Target, a DUF192 domain-containing protein from a Lentisphaerota bacterium: MDAAELRFPGAPPWTCLVAASWRERARGLLGRDGLDAGVCMLLRPCGLVHTFGMRFALDLVFLDARGRVVKRARGVPPGRIRWGGRRARATLEAQAGWLPDLPDGALAELGCAST

Starting design, a 94-residue minibinder: MPADYRRAIDFERIEREHVGVFAPTGDDDPETQNRLAEAFLQVLLGIVEASRSREELEELLRRIKDEVARQHPENADDFRRLLEAVLERLRRRR

Modelled complex:
């Protein structure tokens, strides 16, 4: 699973684990006890997520095809499903409490890791 | 050991046969319905992939069926049919 840098306007960069393959997206964050602050996972393509089998609660951010925020769901406990709506094409997942407040339309930019 | 019950699942074939042709329900346009159906399939297949035993899989499938019925009642019948298609592929493995 590749790592990349994720940027939001006016915020420090985040380390982003990119889940692009079918199996990476299906696994997501399952089996983990948590994530560190400043670490997230991007599932792409992904517009619907579930938390069944999770060991911790998530903050979710749904993004459109251009990487703009279209929906958020904070503090989603295990055993739930969340739909990002018709425009959602990707989903960011972080441990609950770690993602900053992101307004609708905020652009998430994914860059290369420094090496 | 739990991986063996999953080997017969041909996810690409299930996707071709079941997800792109959901009947329209409610007020959503057909494109939105097709994408939601694909999303439901991906959730189901992810649950199958993440499960560690047949018993865990069955419990997770029951729980997600109930959650879909609560969150998307208009799609509950289509989801049930999709769930049965996945289960049929698992049975064919044996």
């Amino acid at each position: 699973m590749d790592a990349a840098e994720l940027r939001f306007p006016g915020a420090p960069p985040w380390t982003c684990l990119v889940a692009a393959s079918w199996r990476e997206r299906a696994r997501g964050l399952l089996g983990r006890d948590g994530l560190d602050a400043g670490v997230c996972m991007l599932l792409r393509p992904c517009g619907l997520v579930h938390t069944f089998g999770m060991r911790f609660a998530l903050d979710l951010v749904f993004l459109d095809a251009r990487g703009r925020v279209v929906k958020r769901a904070r503090g989603v406990p295990p055993g739930r499903i969340r739909w990002g709506g018709r425009r959602a094409r990707a989903t960011l997942e972080a441990q609950a409490g770690w993602l900053p407040d992101l307004p609708d339309g905020a652009l998430a930019e994914l860059g290369c890791a420094s090496t | 050991m739990p991986a063996d019950y999953r080997r017969a699942i041909d996810f690409e074939r299930i996707e071709r046969e079941h997800v792109g042709v959901f009947a329209p329900t409610g007020d959503d346009d057909p494109e939105t319905q097709n994408r939601l159906a694909e999303a439901f399939l991906q959730v189901l297949l992810g649950i199958v992939e993440a499960s560690r035993s047949r018993e865990e899989l069955e419990e997770l499938l029951r729980r997600i069926k109930d959650e879909v019925a609560r969150q998307h009642p208009e799609n509950a019948d289509d989801f049930r049919r999709l769930l049965e298609a996945v289960l049929e592929r698992l049975r064919r493995r044996r």

The target's site combines a helix bearing Trp22 and Arg23, strands bearing Leu48, His50, Ile81, Arg82, Trp83 and Arg89, and loops bearing Phe52, Arg80 and Arg86. The binder meets this greasy, arginine-rich surface mainly with helices 3 and 4. Every structure and binding outcome here is computed, not measured. Changes are always to the binder, and the parent sequence is the best design so far.

## Variant 1

I47P/E67Q replaces Ile47, which touches target His50, and Glu67, which lies against target Phe52, Arg80 and Ile81 and hydrogen-bonds to the Ile81 backbone. The variant is predicted to bind far worse, and no reliable complex emerges. Proline may disrupt helix 3, while glutamine removes a negative charge beside arginines.

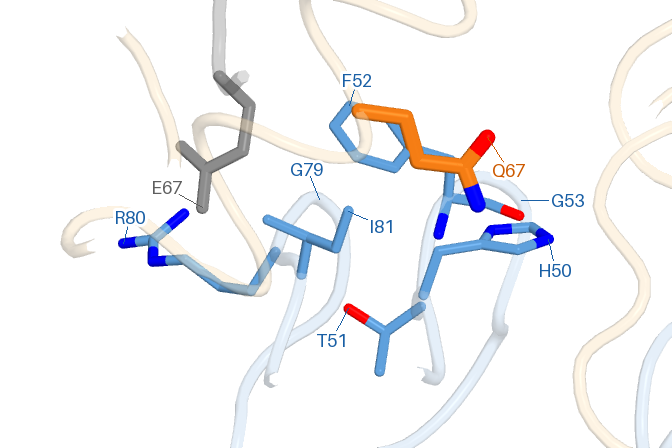
E67Q, overlaid on the parent's pose near target Phe52, Arg80 and Ile81, with the old side chain gray, the new orange and target residues blue. Only one of the repeated predictions is pictured each time, with dashes for its possible hydrogen bonds; the discussion ignores those that don't recur across predictions.

## Variant 2

E49D shortens Glu49, which rests on target Trp22 and forms a salt bridge with Arg23. Predicted binding suffers greatly, leaving the binder's placement uncertain. Since the charge is preserved, reach probably matters, though aspartate also suits helices less well.

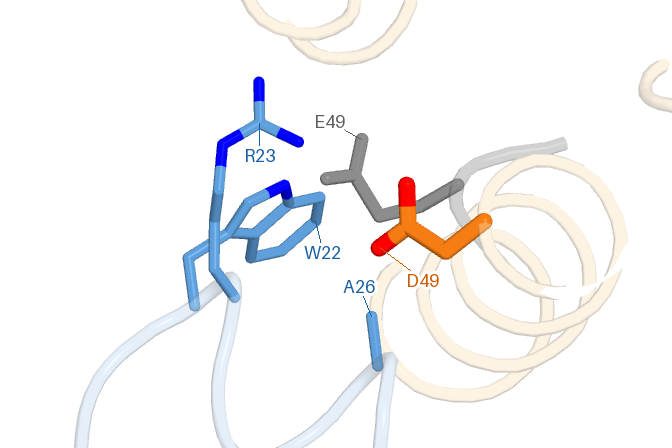
E49D beside target Trp22 and Arg23.

## Variant 3

L36I/L45F/I47S alters binder residues touching target Trp83, Trp22 and His50, respectively. The set falls far below the parent sequence in predicted binding. Without a dependable model of the complex, the effects of branching, bulk and polarity cannot be separated.

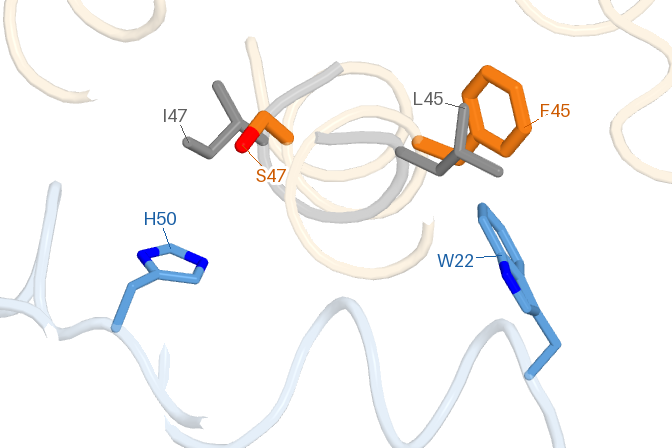
L45F/I47S, overlaid on the parent's pose near target Trp22 and His50.

## Variant 4

I64F enlarges a helix 4 residue touching target Phe52 and Ile81. The computed verdict is roughly unchanged binding, so the parent stays. The ring keeps both partners, but binder Phe40 loses target Ile81 and binder Ile47 loses target His50. Extra bulk seems tolerated without being useful.

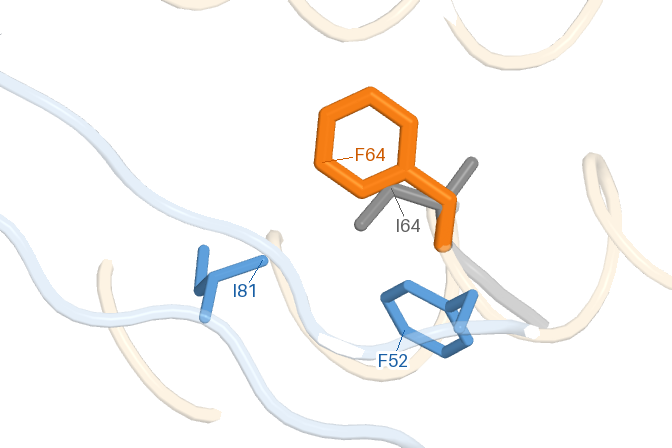
I64F beside target Phe52 and Ile81.

## Variant 5

H72F replaces a loop histidine resting on target Trp83. The predicted hold is tighter, and this becomes the parent sequence. Phe72 keeps that contact, and binder Val68 now reaches target Ile81. A nonpolar ring probably suits this hydrophobic patch better than polar histidine. In this model, binder Glu67 also forms a salt bridge with target Arg82.

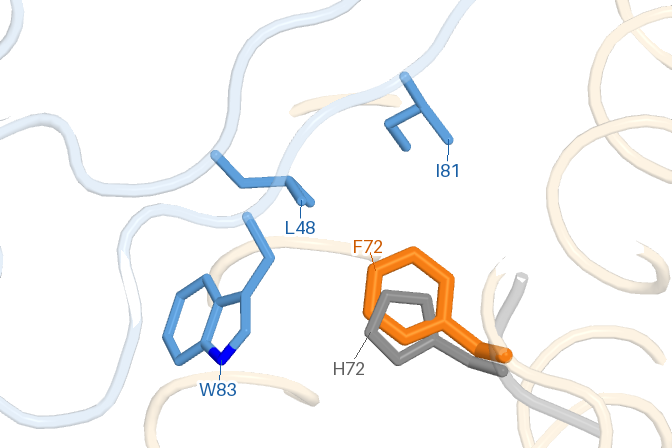
H72F among target Leu48, Ile81 and Trp83.

## Variant 6

E49Y/E67S/Q71K replaces the glutamates paired with target Arg23 and Arg82, plus Gln71, which touches target Ile81. The variant is expected to bind worse. Tyr49 hydrogen-bonds to Arg23, but both salt bridges disappear, Ser67 touches only target Phe52, and Lys71 sits near Arg82. The shift toward positive charge probably suits these arginines poorly.

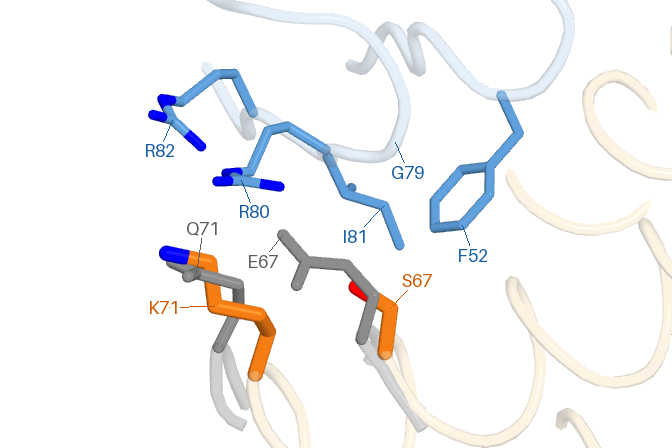
E67S/Q71K near target Phe52, Ile81 and Arg82.

## Variant 7

V68Y/Q71S changes two helix 4 residues that touch target Ile81. Modelled binding suffers severely, with no trustworthy pose. Tyrosine may crowd Ile81 and serine may fall short of it, but neither is tested alone.

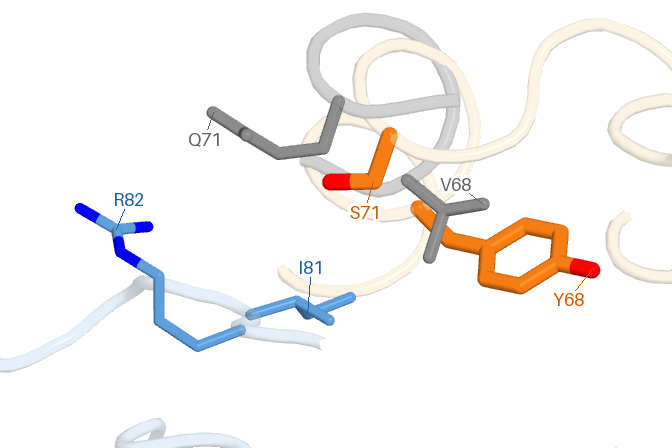
V68Y/Q71S beside target Ile81 and Arg82.

## Variant 8

L36M/V43N/E67R alters the contact with target Trp83, the valine against target Leu48 and His50, and the partner of target Arg82. The set is predicted to underperform the parent sequence by a wide margin. Met36 adds a Leu48 contact, and Asn43 hydrogen-bonds to the Leu48 backbone. Arg67, however, loses the salt bridge and sits near target Arg80. Repulsion and lost nonpolar packing plausibly outweigh the gains.

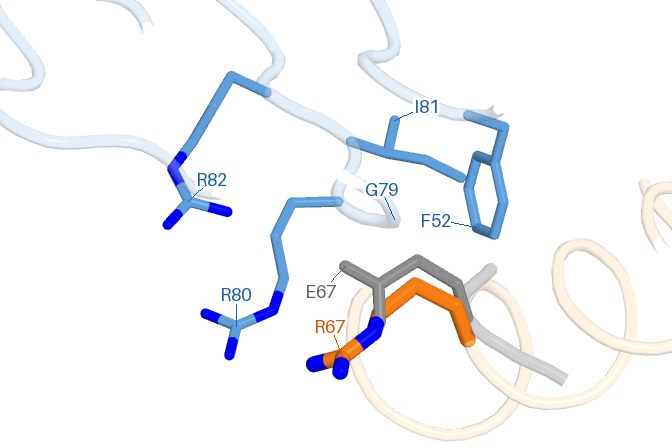
E67R near target Phe52, Arg80 and Arg82.

## Variant 9

V43I adds one carbon against target Leu48 and His50. The predicted verdict is reduced binding. Ile43 keeps both partners, but contacts shift elsewhere: binder Thr32, Phe40 and Glu67 lose target Arg86, Ile81 and Arg80, respectively, while others form. In this sequence, the larger residue may seat the binder differently.

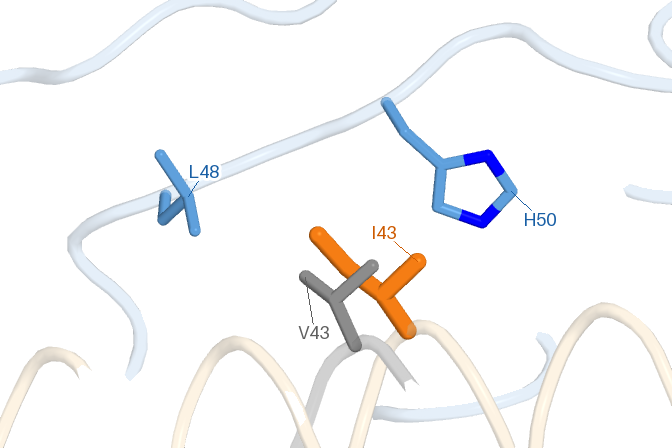
V43I beside target Leu48 and His50.

## Variant 10

L36I/F40M/E49A replaces Leu36, against target Trp83, Phe40, against target Leu48 and Ile81, and Glu49, against target Trp22 and Arg23. The computed hold is much looser. Ile36 keeps its partner, but Met40 and Ala49 make no lasting contact, and binder Glu67 loses its salt bridge. Losing aromatic packing and charge pairing together probably explains the drop.

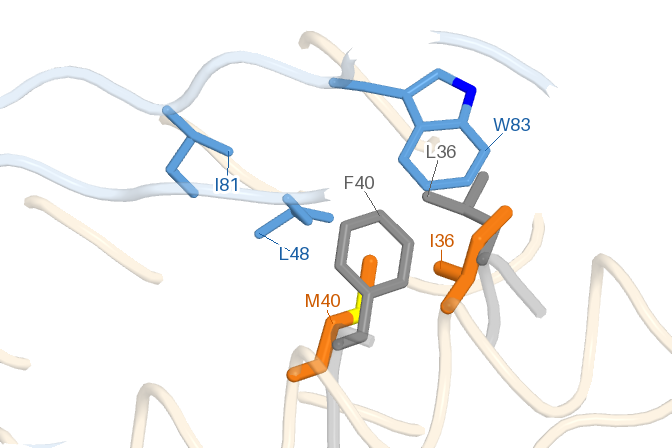
F40M/L36I near target Leu48, Ile81 and Trp83.

## Variant 11

V43I/L83I revisits the valine against target Leu48 and His50 and changes binder Leu83, in helix 5, which has no stable target contact. The variant is predicted to bind better and becomes the parent sequence. Ile43 now also touches target Val49, and binder Leu36 reaches target Leu48. Since V43I alone fares worse, L83I makes the difference in this pairing. It remains off the interface, so it may act through the binder's own packing.

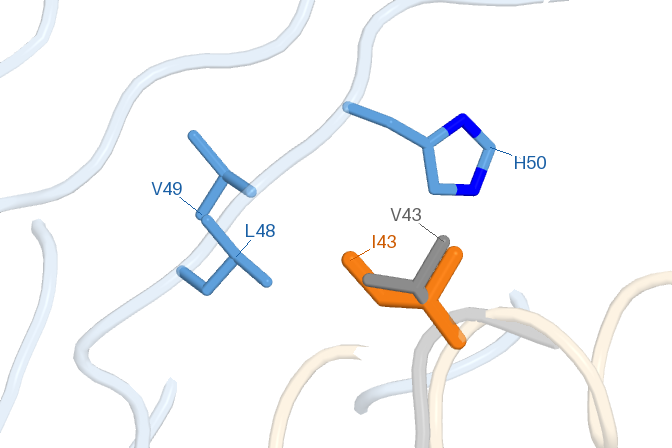
V43I among target Leu48, Val49 and His50.

## Variant 12

L60F/E67L/F72L changes the residues against target Phe52, Arg82 and Trp83, respectively. Predicted binding suffers badly. Phe60 adds target Gly53 and Leu72 adds target Leu48, while Leu67 keeps its packing but loses the salt bridge and backbone hydrogen bond. Extra nonpolar contact apparently fails to compensate, though losing the ring at 72 may also contribute.

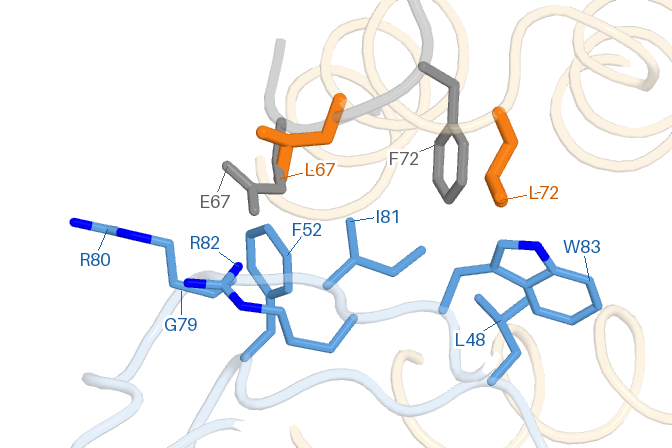
E67L/F72L near target Phe52, Arg82 and Trp83.

## Variant 13

I9V/R63A/I64V trims Ile9, a loop residue off the interface, and two residues touching target Phe52. In the prediction, the set roughly matches the parent sequence, which stays. Val9 remains uninvolved, Val64 keeps Phe52, and Ala63 only grazes it. Long side chains seem unnecessary at 63 and 64.

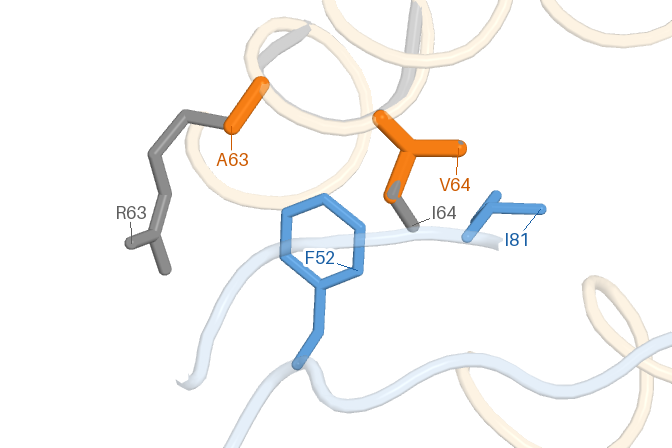
I64V/R63A near target Phe52 and Ile81.

## Variant 14

A50T changes a helix 3 alanine with no persistent target contact in the parent. The modelled verdict is essentially unchanged binding, and the change is not kept. Threonine finds no partner either, which likely explains its lack of effect.

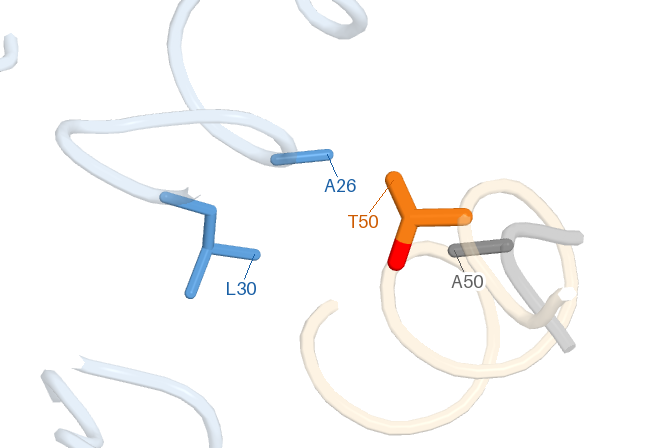
A50T near target Ala26 and Leu30.

## Variant 15

R35E/L45I/E67D changes Arg35, which hydrogen-bonds to the target's Arg86 backbone near Arg89, Leu45, against target Trp22, and Glu67, paired with target Arg82. The expected hold is looser. Glu35 trades its hydrogen bond for a salt bridge with Arg89, and Ile45 keeps Trp22. Asp67 retains only the bond to the target's Ile81 backbone, suggesting that charge without reach is insufficient there.

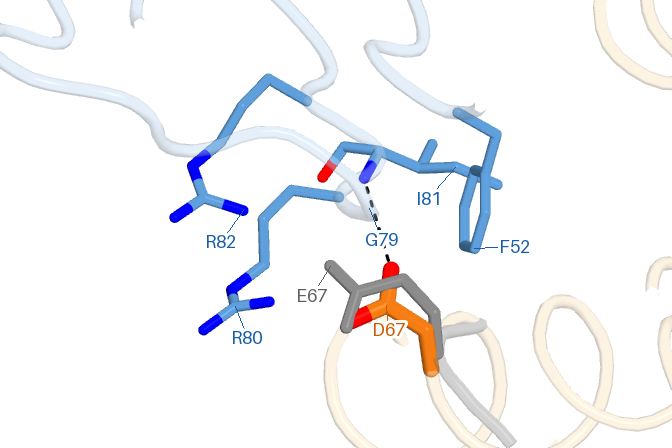
E67D near target Phe52, Ile81 and Arg82.

## Variant 16

R35K/E67A replaces two residues that hydrogen-bond to the target backbone, at Arg86 and Ile81. The variant is predicted to bind much worse. Both bonds vanish, as does the salt bridge with target Arg82, while Lys35 stays near positive target Arg89. These lost polar links are the likely cause.

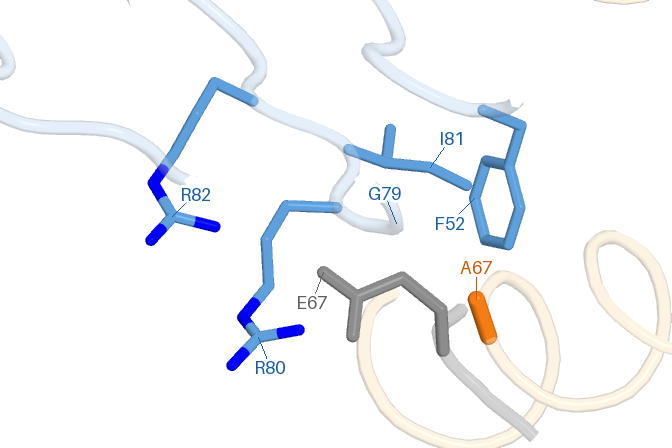
E67A near target Phe52, Ile81 and Arg82.

## Variant 17

I47L/I64V/L82M changes Ile47, against target His50, Ile64, against target Phe52, and binder Leu82, off the interface in helix 5. Predicted binding improves, and all three changes are kept. Leu47 only brushes His50, Val64 keeps Phe52, Met82 remains uninvolved, and binder Ile43 loses target Val49. The contacts do not explain the gain, and no single change can be credited.

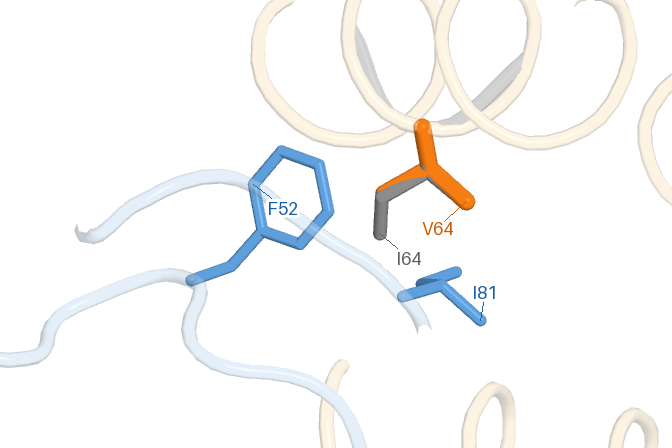
I64V near target Phe52 and Ile81.

## The resulting design

Variant 17 is the best overall, carrying V43I/I47L/I64V/H72F/L82M/L83I. It is predicted to bind far better than the start, with a confidently modelled interface.

Final sequence: MPADYRRAIDFERIEREHVGVFAPTGDDDPETQNRLAEAFLQILLGLVEASRSREELEELLRRVKDEVARQFPENADDFRRMIEAVLERLRRRR

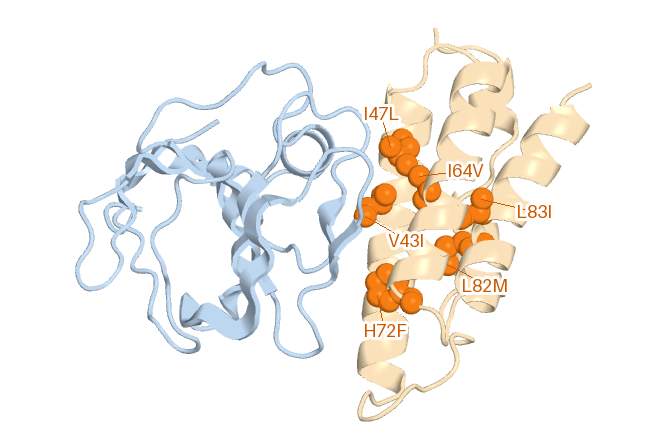
The final complex, with the target pale blue, the binder pale orange and side chains that differ from the start as orange spheres.

## What this target wants

The predictions favor a nonpolar center flanked by glutamates. Binder Leu36, Ala39, Phe40 and Ile43 cover target Leu48, with Ile43 also meeting His50, although isoleucine there is favored only alongside L83I. Binder Leu45 rests on target Trp22, and binder Leu60 and Val64 meet target Phe52. Against target Trp83, phenylalanine at binder position 72 is favored over histidine.

Binder Glu49 pairs with target Arg23, and even aspartate substitutes poorly. Binder Glu67 combines packing, a backbone hydrogen bond and a salt bridge with target Arg82. Every variant replacing it fares worse, though always with other changes present. The same caveat applies to binder Arg35 and its bond to the target's Arg86 backbone. Binder positions 50, 63 and 64 appear more forgiving.

The models argue against shortening or neutralizing either glutamate, adding positive charge near target Arg80 and Arg82, and putting proline or small polar residues into the packing face of helix 3.